The binder covers a largely helical surface of the bacillibactin transport regulator from Eubacteriales, where charged and polar side chains lie beside nonpolar and aromatic ones. It is a 120-residue nanobody with three variable loops, CDR1, CDR2 and CDR3. None of these designs has been made or assayed, so all structures and outcomes are computed.

Target sequence: MQITPAYLSSLFKKCRDQNISNFITDVRIDAACQLLKNTALSLKIISTQVGYSNQYYFSACFKKKTGMTPSAYREQLS

Starting binder sequence: QVQLQESGGGLVQPGGSLRLSCAASGSIYSISRMGWYRQAPGKQREQVATILSGGSTLYADSVKGRFTISRDNAKNTVYLQMNSLKPEDTAVYYCNALSRSGYYDDEESWGQGTQVTVSS

Predicted structure:
């Protein structure tokens, strides 16, 4: 699939509009932080394990909730 | 709505320490994260340290090992302990909170900023 700016905007809206409560999102992002800290799992695997069907949805939600990308978060831990 | 009140900035010599405080009031039970950003003259505002509702913390590489964020839930306050300060840490430091404003959306709140100056 070719990733375009319009497609990325629609994915971000879908993450916000999926009727996923902010509480559940906070729980998922906290779990993702623990996996990023304690494992070498890929972002694709982490996103699936914490309940996201799309890595780009996960990354957008992670950045909104934490202020940084999952990759940047992992890098600052090392 | 969350309101943020910062304190603790000031002038300090290199190698010194400061502790910033940010007290939150209002809809505090909905806060998903609190933290600190800073902006030096001519630079973009950057994330410094953040504490999530679940307790996970994150830091900018430039402050790792020197700064510690902590939270006192009884006072609804987050702290930034800044040790081994360097001239490069000179900036206006802003408290930031992300609160759950509705079922789907978050609201971002900012403090007024507190100046930290590290110079001999």
């Amino acid at each position: 699939m070719q990733i375009t700016p319009a497609y990325l905007s629609s994915l971000f809206k879908k993450c916000r509009d999926q009727n996923i409560s902010n509480f559940i999102t906070d729980v998922r992002i906290d779990a993702a932080c623990q996996l990023l800290k304690n494992t070498a799992l890929s972002l694709k695997i982490i996103s699936t394990q914490v309940g996201y069907s799309n890595q780009y949805y996960f990354s957008a939600c992670f950045k909104k909730k934490t202020g940084m990308t999952p990759s940047a978060y992992r890098e600052q831990l090392s | 709505q969350v309101q943020l009140q910062e304190s603790g900035g000031g002038l300090v010599q290199p190698g010194g320490s400061l502790r910033l405080s940010c007290a939150a009031s209002g809809s505090i039970y909905s806060i998903s994260r609190m933290g600190w950003y800073r902006q030096a003259p001519g630079k973009q505002r950057e994330q410094v340290a953040t504490i999530l509702s679940g307790g996970s913390t994150l830091y900018a590489d430039s402050v790792k090992g020197r700064f510690t964020i902590s939270r006192d839930n009884a006072k609804n306050t987050v702290y930034l302990q800044m040790n081994s300060l360097k001239p490069e840490d000179t900036a206006v430091y802003y408290c930031n909170a992300l609160s759950r404003s509705g079922y789907y959306d978050d609201e971002e709140s900012w403090g007024q900023g507190t100046q930290v100056t590290v110079s001999s």

Residues are numbered sequentially along each chain, without an antibody numbering scheme. Every replacement is in the binder, and each design is built from the best design so far, initially the starting sequence.

The S32->I design is compared with the starting binder, and its predicted binding is worse. S32, in CDR1, lies at the edge of contact with target D26 and K65, and the isoleucine variant cannot be placed reliably on the target. A branched hydrocarbon is probably a poor neighbor for these charged groups, which a small hydroxyl can accommodate.

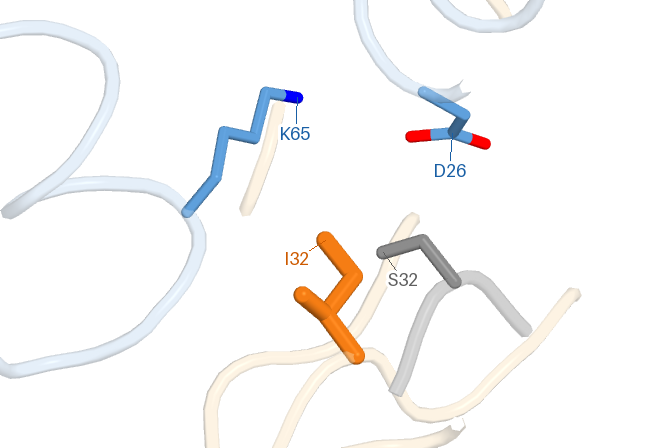
S32->I is shown with target D26 and K65, with the old side chain in gray, the new one in orange and target residues in blue. Each close-up shows one of several predicted models, with close polar atoms joined by dashes; the description keeps to bonds found in a majority of the models.

With T50->D, predicted engagement of the target wanes. T50, in CDR2, only grazes target T66, and the aspartate variant has no dependable bound structure. The replacement may put a charge where the interface would shield it from water without supplying a partner.

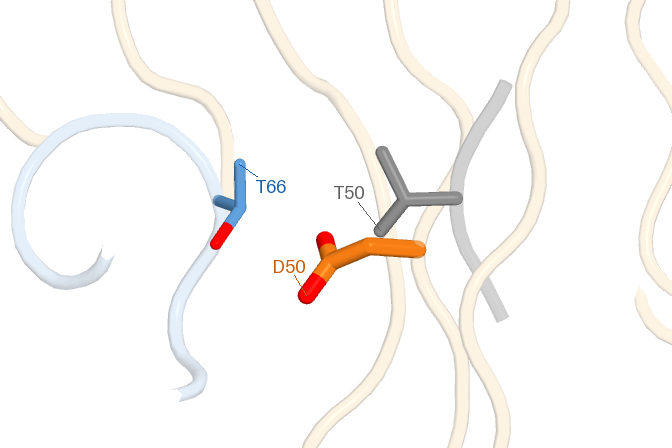
T50->D is shown beside target T66.

Next to the best design so far, R33->Y + D106->N is predicted to bind worse. R33, in CDR1, hydrogen-bonds to the backbone of target K64 and K65. D106, in CDR3, forms a salt bridge with target K65, rests against target K64 and hydrogen-bonds to target N22. The variant's position on the target is uncertain. Both replacements remove a charge near the same lysines, and either could account for the loss.

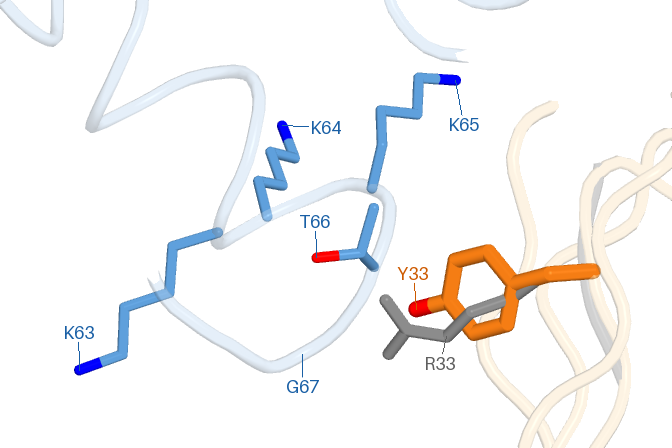
R33->Y is shown with target K63 through G67, with the variant overlaid on the earlier pose.

L58->K is unfavorable for predicted binding. L58, in CDR2, sits against target T66, M68 and Y73, and no reliable complex emerges with lysine. This largely nonpolar patch likely suits a leucine better than a flexible chain whose charged tip needs water. The starting binder remains the best design so far.

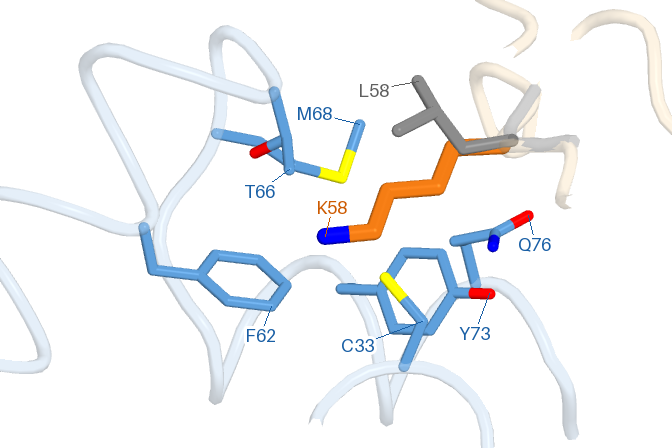
L58->K is shown near target T66, M68 and Y73, with the variant overlaid on the earlier pose.

Bearing S56->R + Y103->S, the binder is expected to bind less strongly. S56, in CDR2, touches target C33 and hydrogen-bonds to target Q34, while Y103, in CDR3, leans on target S21. The new contacts cannot be established. Arginine may crowd a site that fits serine, or the loss of the tyrosine ring may matter.

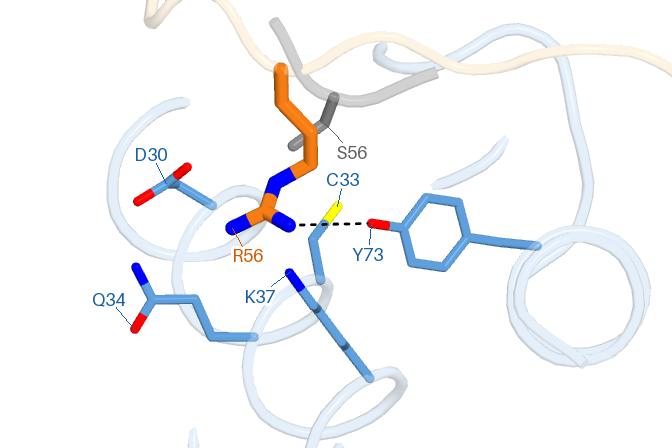
S56->R is shown near target D30, C33, Q34, K37 and Y73.

The D105->S design is evaluated against the best design so far, and its predicted binding is better. D105, in CDR3, scarcely reaches target N22, whereas S105 hydrogen-bonds to it through the backbone. Elsewhere, binder S32 gains hydrogen bonds to target D26 and K65, and binder R100 meets target F23. Because the new bond at position 105 uses the backbone, the benefit may be indirect: removing a negative charge could let the loop settle against a surface that carries target D26. D105->S is carried forward.

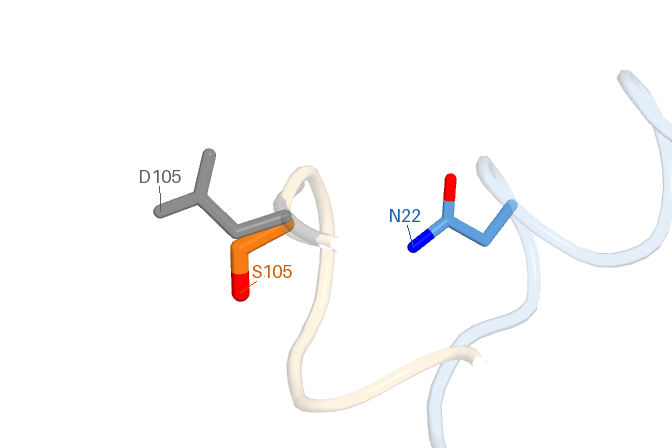
D105->S is shown with target N22, with the earlier binder overlaid on the new pose.

With D106->L, modelled engagement of the target falls sharply. In the best design so far, D106 forms salt bridges with target K64 and K65, and the leucine variant has no trustworthy binding pose. Leucine is similar in size but cannot pair with a charge, so this single replacement suggests that the acidic group matters.

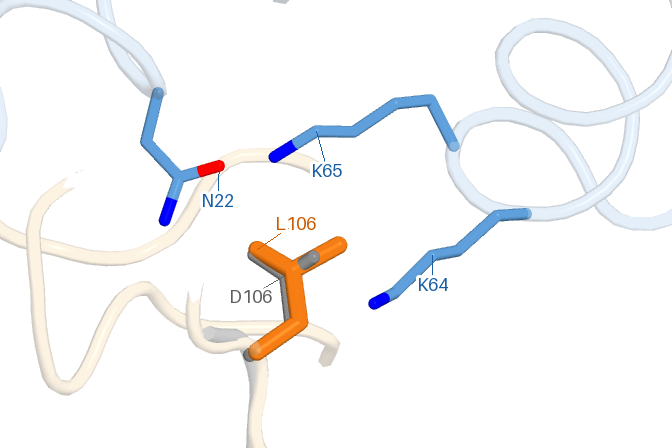
D106->L is shown with target N22, K64 and K65, with the variant overlaid on the earlier pose.

Relative to the best design so far, L52->I + T57->S is predicted to bind far worse. In CDR2, L52 rests on target T66, and T57 lightly brushes target Y73 and Q76. The variant cannot be positioned with confidence. Both replacements are conservative, but one moves a branch toward the backbone and the other removes one, which could alter the loop's shape. The contacts alone do not explain so large a loss.

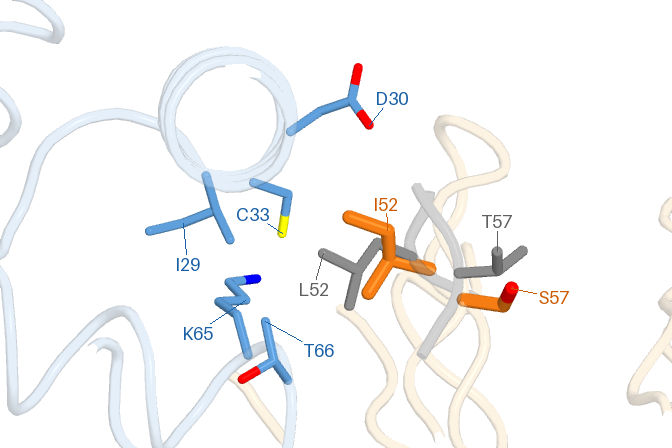
L52->I + T57->S is shown near target I29, D30, C33, K65 and T66.

T50->F + D106->E is favorable for predicted binding. Where T50 hardly touched target T66, F50 lies against both T66 and Y73 of the target, plausibly filling space beside the nonpolar patch. E106 keeps the salt bridge to target K65, but loses the one to target K64 and comes close to the like charge of target D26.

The binder's backbone also gains hydrogen bonds, from G55 to target D30 and from T57 to target Y73, while framework residue Q47 loses contact with target T66 and G67. The added aromatic packing is an attractive explanation, although neither replacement is tested alone. Both are carried forward.

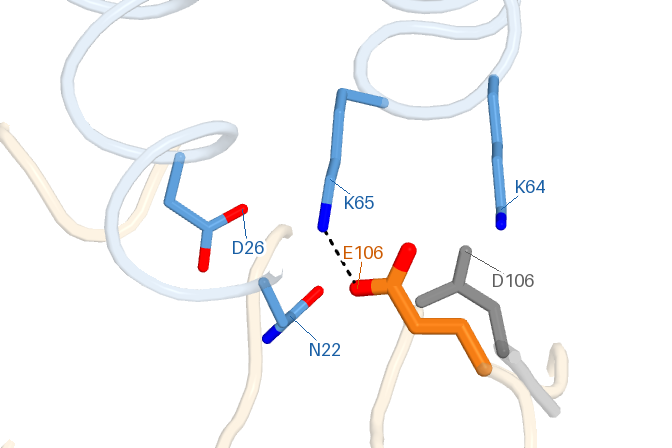
D106->E is shown with target N22, D26, K64 and K65.

Carrying Y29->D + R100->Y, the binder is expected to bind much less strongly. Y29, in CDR1, lies against target N19, while R100, in CDR3, hydrogen-bonds to that residue and touches target N22. No dependable pose is obtained for the variant. Aspartate gives up an aromatic contact, and a rigid ring at position 100 may fit poorly among the target's asparagines; the two effects cannot be separated.

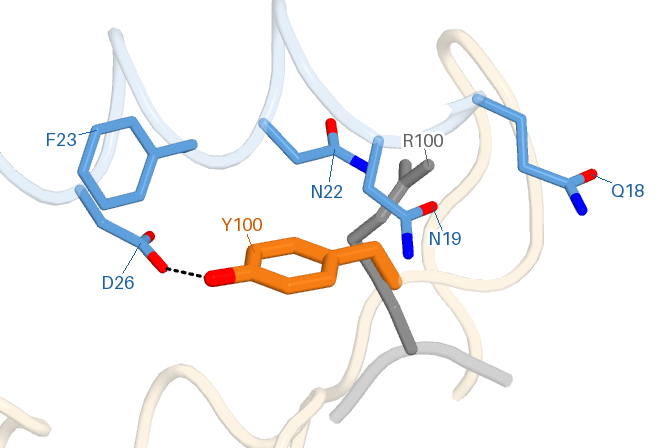
R100->Y is shown near target Q18, N19, N22, F23 and D26.

The L98->Q + E106->Y design is weighed against the best design so far, and its predicted binding is far worse. Both CDR3 positions engage target K65, L98 through nonpolar contact and E106 through a salt bridge. The variant's bound arrangement is unresolved. Losing the acid is consistent with the outcome of D106->L, although the more polar glutamine at position 98 may also contribute.

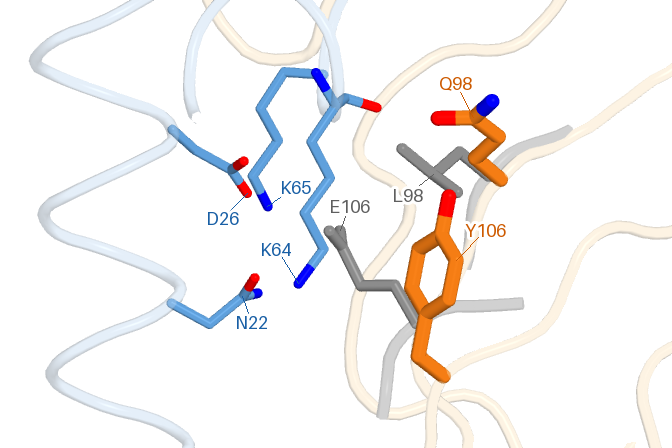
L98->Q + E106->Y is shown with target N22, D26, K64 and K65, with the variant overlaid on the earlier pose.

With R100->S + Y104->Q, predicted engagement of the target intensifies. S100 gives up the arginine's hydrogen bond to target N19 and makes only glancing contact with target N19 and N22. Y104 had no stable target contact, and Q104 just reaches target Q18. The backbone of binder G102 now hydrogen-bonds to target N19, while binder E106 loses its packing against target K65.

The new side chains add little directly, so the gain may come from a less bulky CDR3 that presents its backbone more favorably. The arginine's contacts appear dispensable in this combination, and both replacements are carried forward.

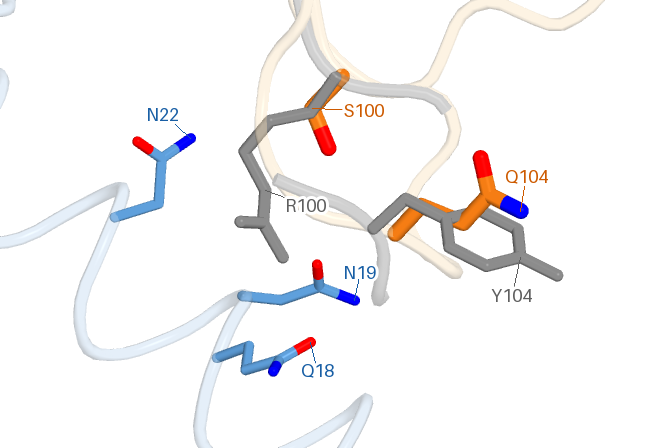
R100->S + Y104->Q is shown with target Q18, N19 and N22.

Next to the best design so far, S32->H + F50->H is predicted to bind far worse. S32 hydrogen-bonds to target D26 and K65, and F50 lies against target T66 and Y73. The variant has no reliable placement. Histidine may be too large for the serine's site and too polar for the phenylalanine's, in line with the earlier S32->I and T50->D results, but either could dominate.

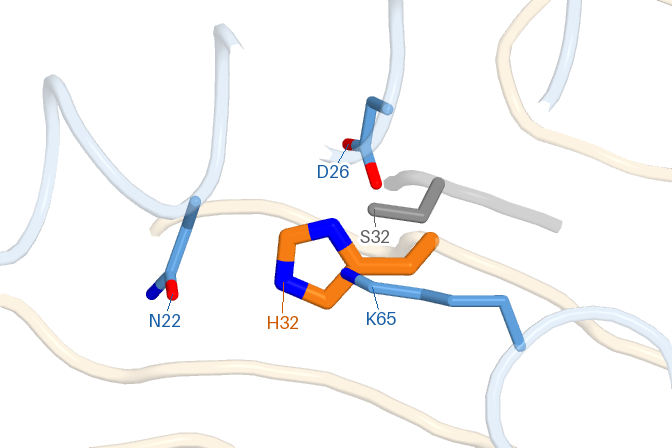
S32->H is shown with target N22, D26 and K65.

S56->T + L58->P is strongly unfavorable for predicted binding. S56 hydrogen-bonds to target D30 and Q34; T56 keeps the D30 bond and the contact with target C33, and touches target Y73, but loses Q34. L58 spans target M68, Y73, Q76 and L77, whereas P58 meets target T66, M68 and Y73 and no longer reaches Q76 or L77.

Binder F50 also loses contact with target Y73, and the backbone bond made by binder R33 shifts from target K65 to target K64. Proline's short reach and constrained backbone could disturb this region, although the threonine may share responsibility.

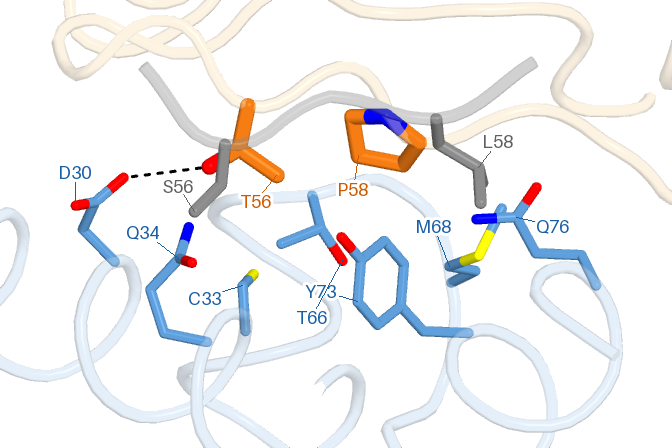
S56->T + L58->P is shown near target D30, C33, Q34, M68, Y73 and Q76.

Bearing L98->I + S100->A, the binder is expected to bind much less strongly. L98 rests firmly on target K65, while I98 only skims target K64 through G67. A100, like the serine, has little contact with the target. Binder S32 loses its hydrogen bonds to target D26 and K65, and binder R33 trades its backbone bond to target K65 for one to target T66. Isoleucine's different branching may loosen the fit around the lysine, but an effect of the missing hydroxyl at position 100 cannot be excluded.

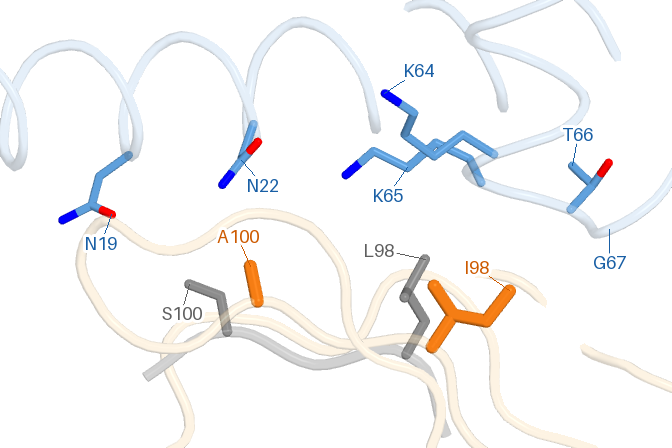
L98->I + S100->A is shown with target N19, N22 and K64 through G67.

The S53->I + S56->V design is compared with the best design so far, and its predicted binding is far worse. S53, in CDR2, is barely within reach of target D26, whereas I53 presses against it. V56 still touches target C33 but cannot make the serine's hydrogen bonds to target D30 and Q34. Bonds from binder S32 to target D26, binder G55 to target D30 and binder T57 to target Y73 also disappear. New contacts elsewhere apparently do not compensate for placing hydrocarbon beside acidic groups that previously had polar partners.

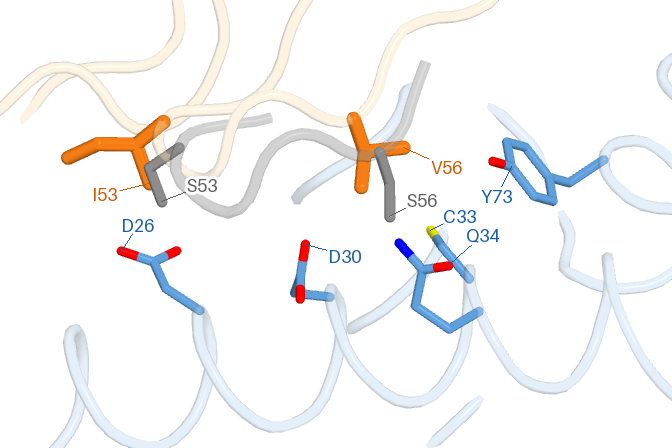
S53->I + S56->V is shown near target D26, D30, C33, Q34 and Y73.

The best design overall combines T50->F + R100->S + Y104->Q + D105->S + D106->E. It is predicted to bind far better than the starting binder, and its interface is modelled with confidence.

Final binder sequence: QVQLQESGGGLVQPGGSLRLSCAASGSIYSISRMGWYRQAPGKQREQVAFILSGGSTLYADSVKGRFTISRDNAKNTVYLQMNSLKPEDTAVYYCNALSSSGYQSEEESWGQGTQVTVSS

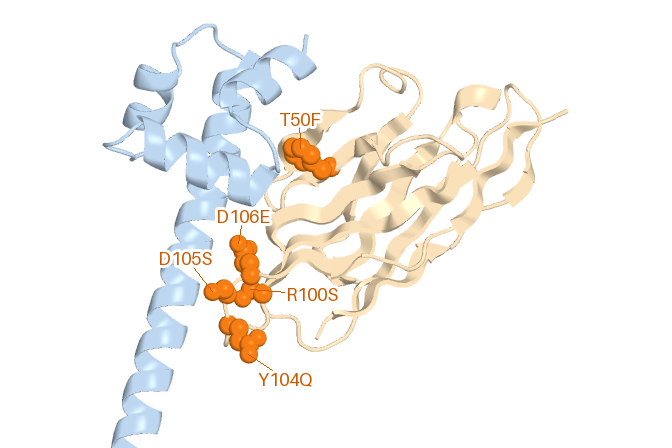
The final complex is shown with the target in pale blue, the binder in pale orange and side chains that differ from the start as orange spheres.

For this target, the predictions favor nonpolar packing on the patch formed by its T66, M68, Y73 and L77, supplied by binder F50, L52 and L58. Around target K65, they favor an acid at binder position 106, leucine at 98 and a backbone hydrogen bond from R33. Small serines at binder positions 32 and 56 suit target D26 and K65, and target D30 and Q34, respectively. The CDR2 backbone adds hydrogen bonds to target D30, Y73 and Q76, while near target N19 and N22 the preferred CDR3 has small or neutral polar residues at 100, 104 and 105.

The predictions disfavor charge at binder positions 50 and 58, loss of the acid at 106, and larger side chains at 32 and 56. Even swapping leucine for isoleucine at 52 or 98 accompanies a large predicted loss. The evidence is most direct for positions 32, 50, 58, 105 and 106, where single replacements are examined; the other preferences rest on paired replacements and modelled contacts.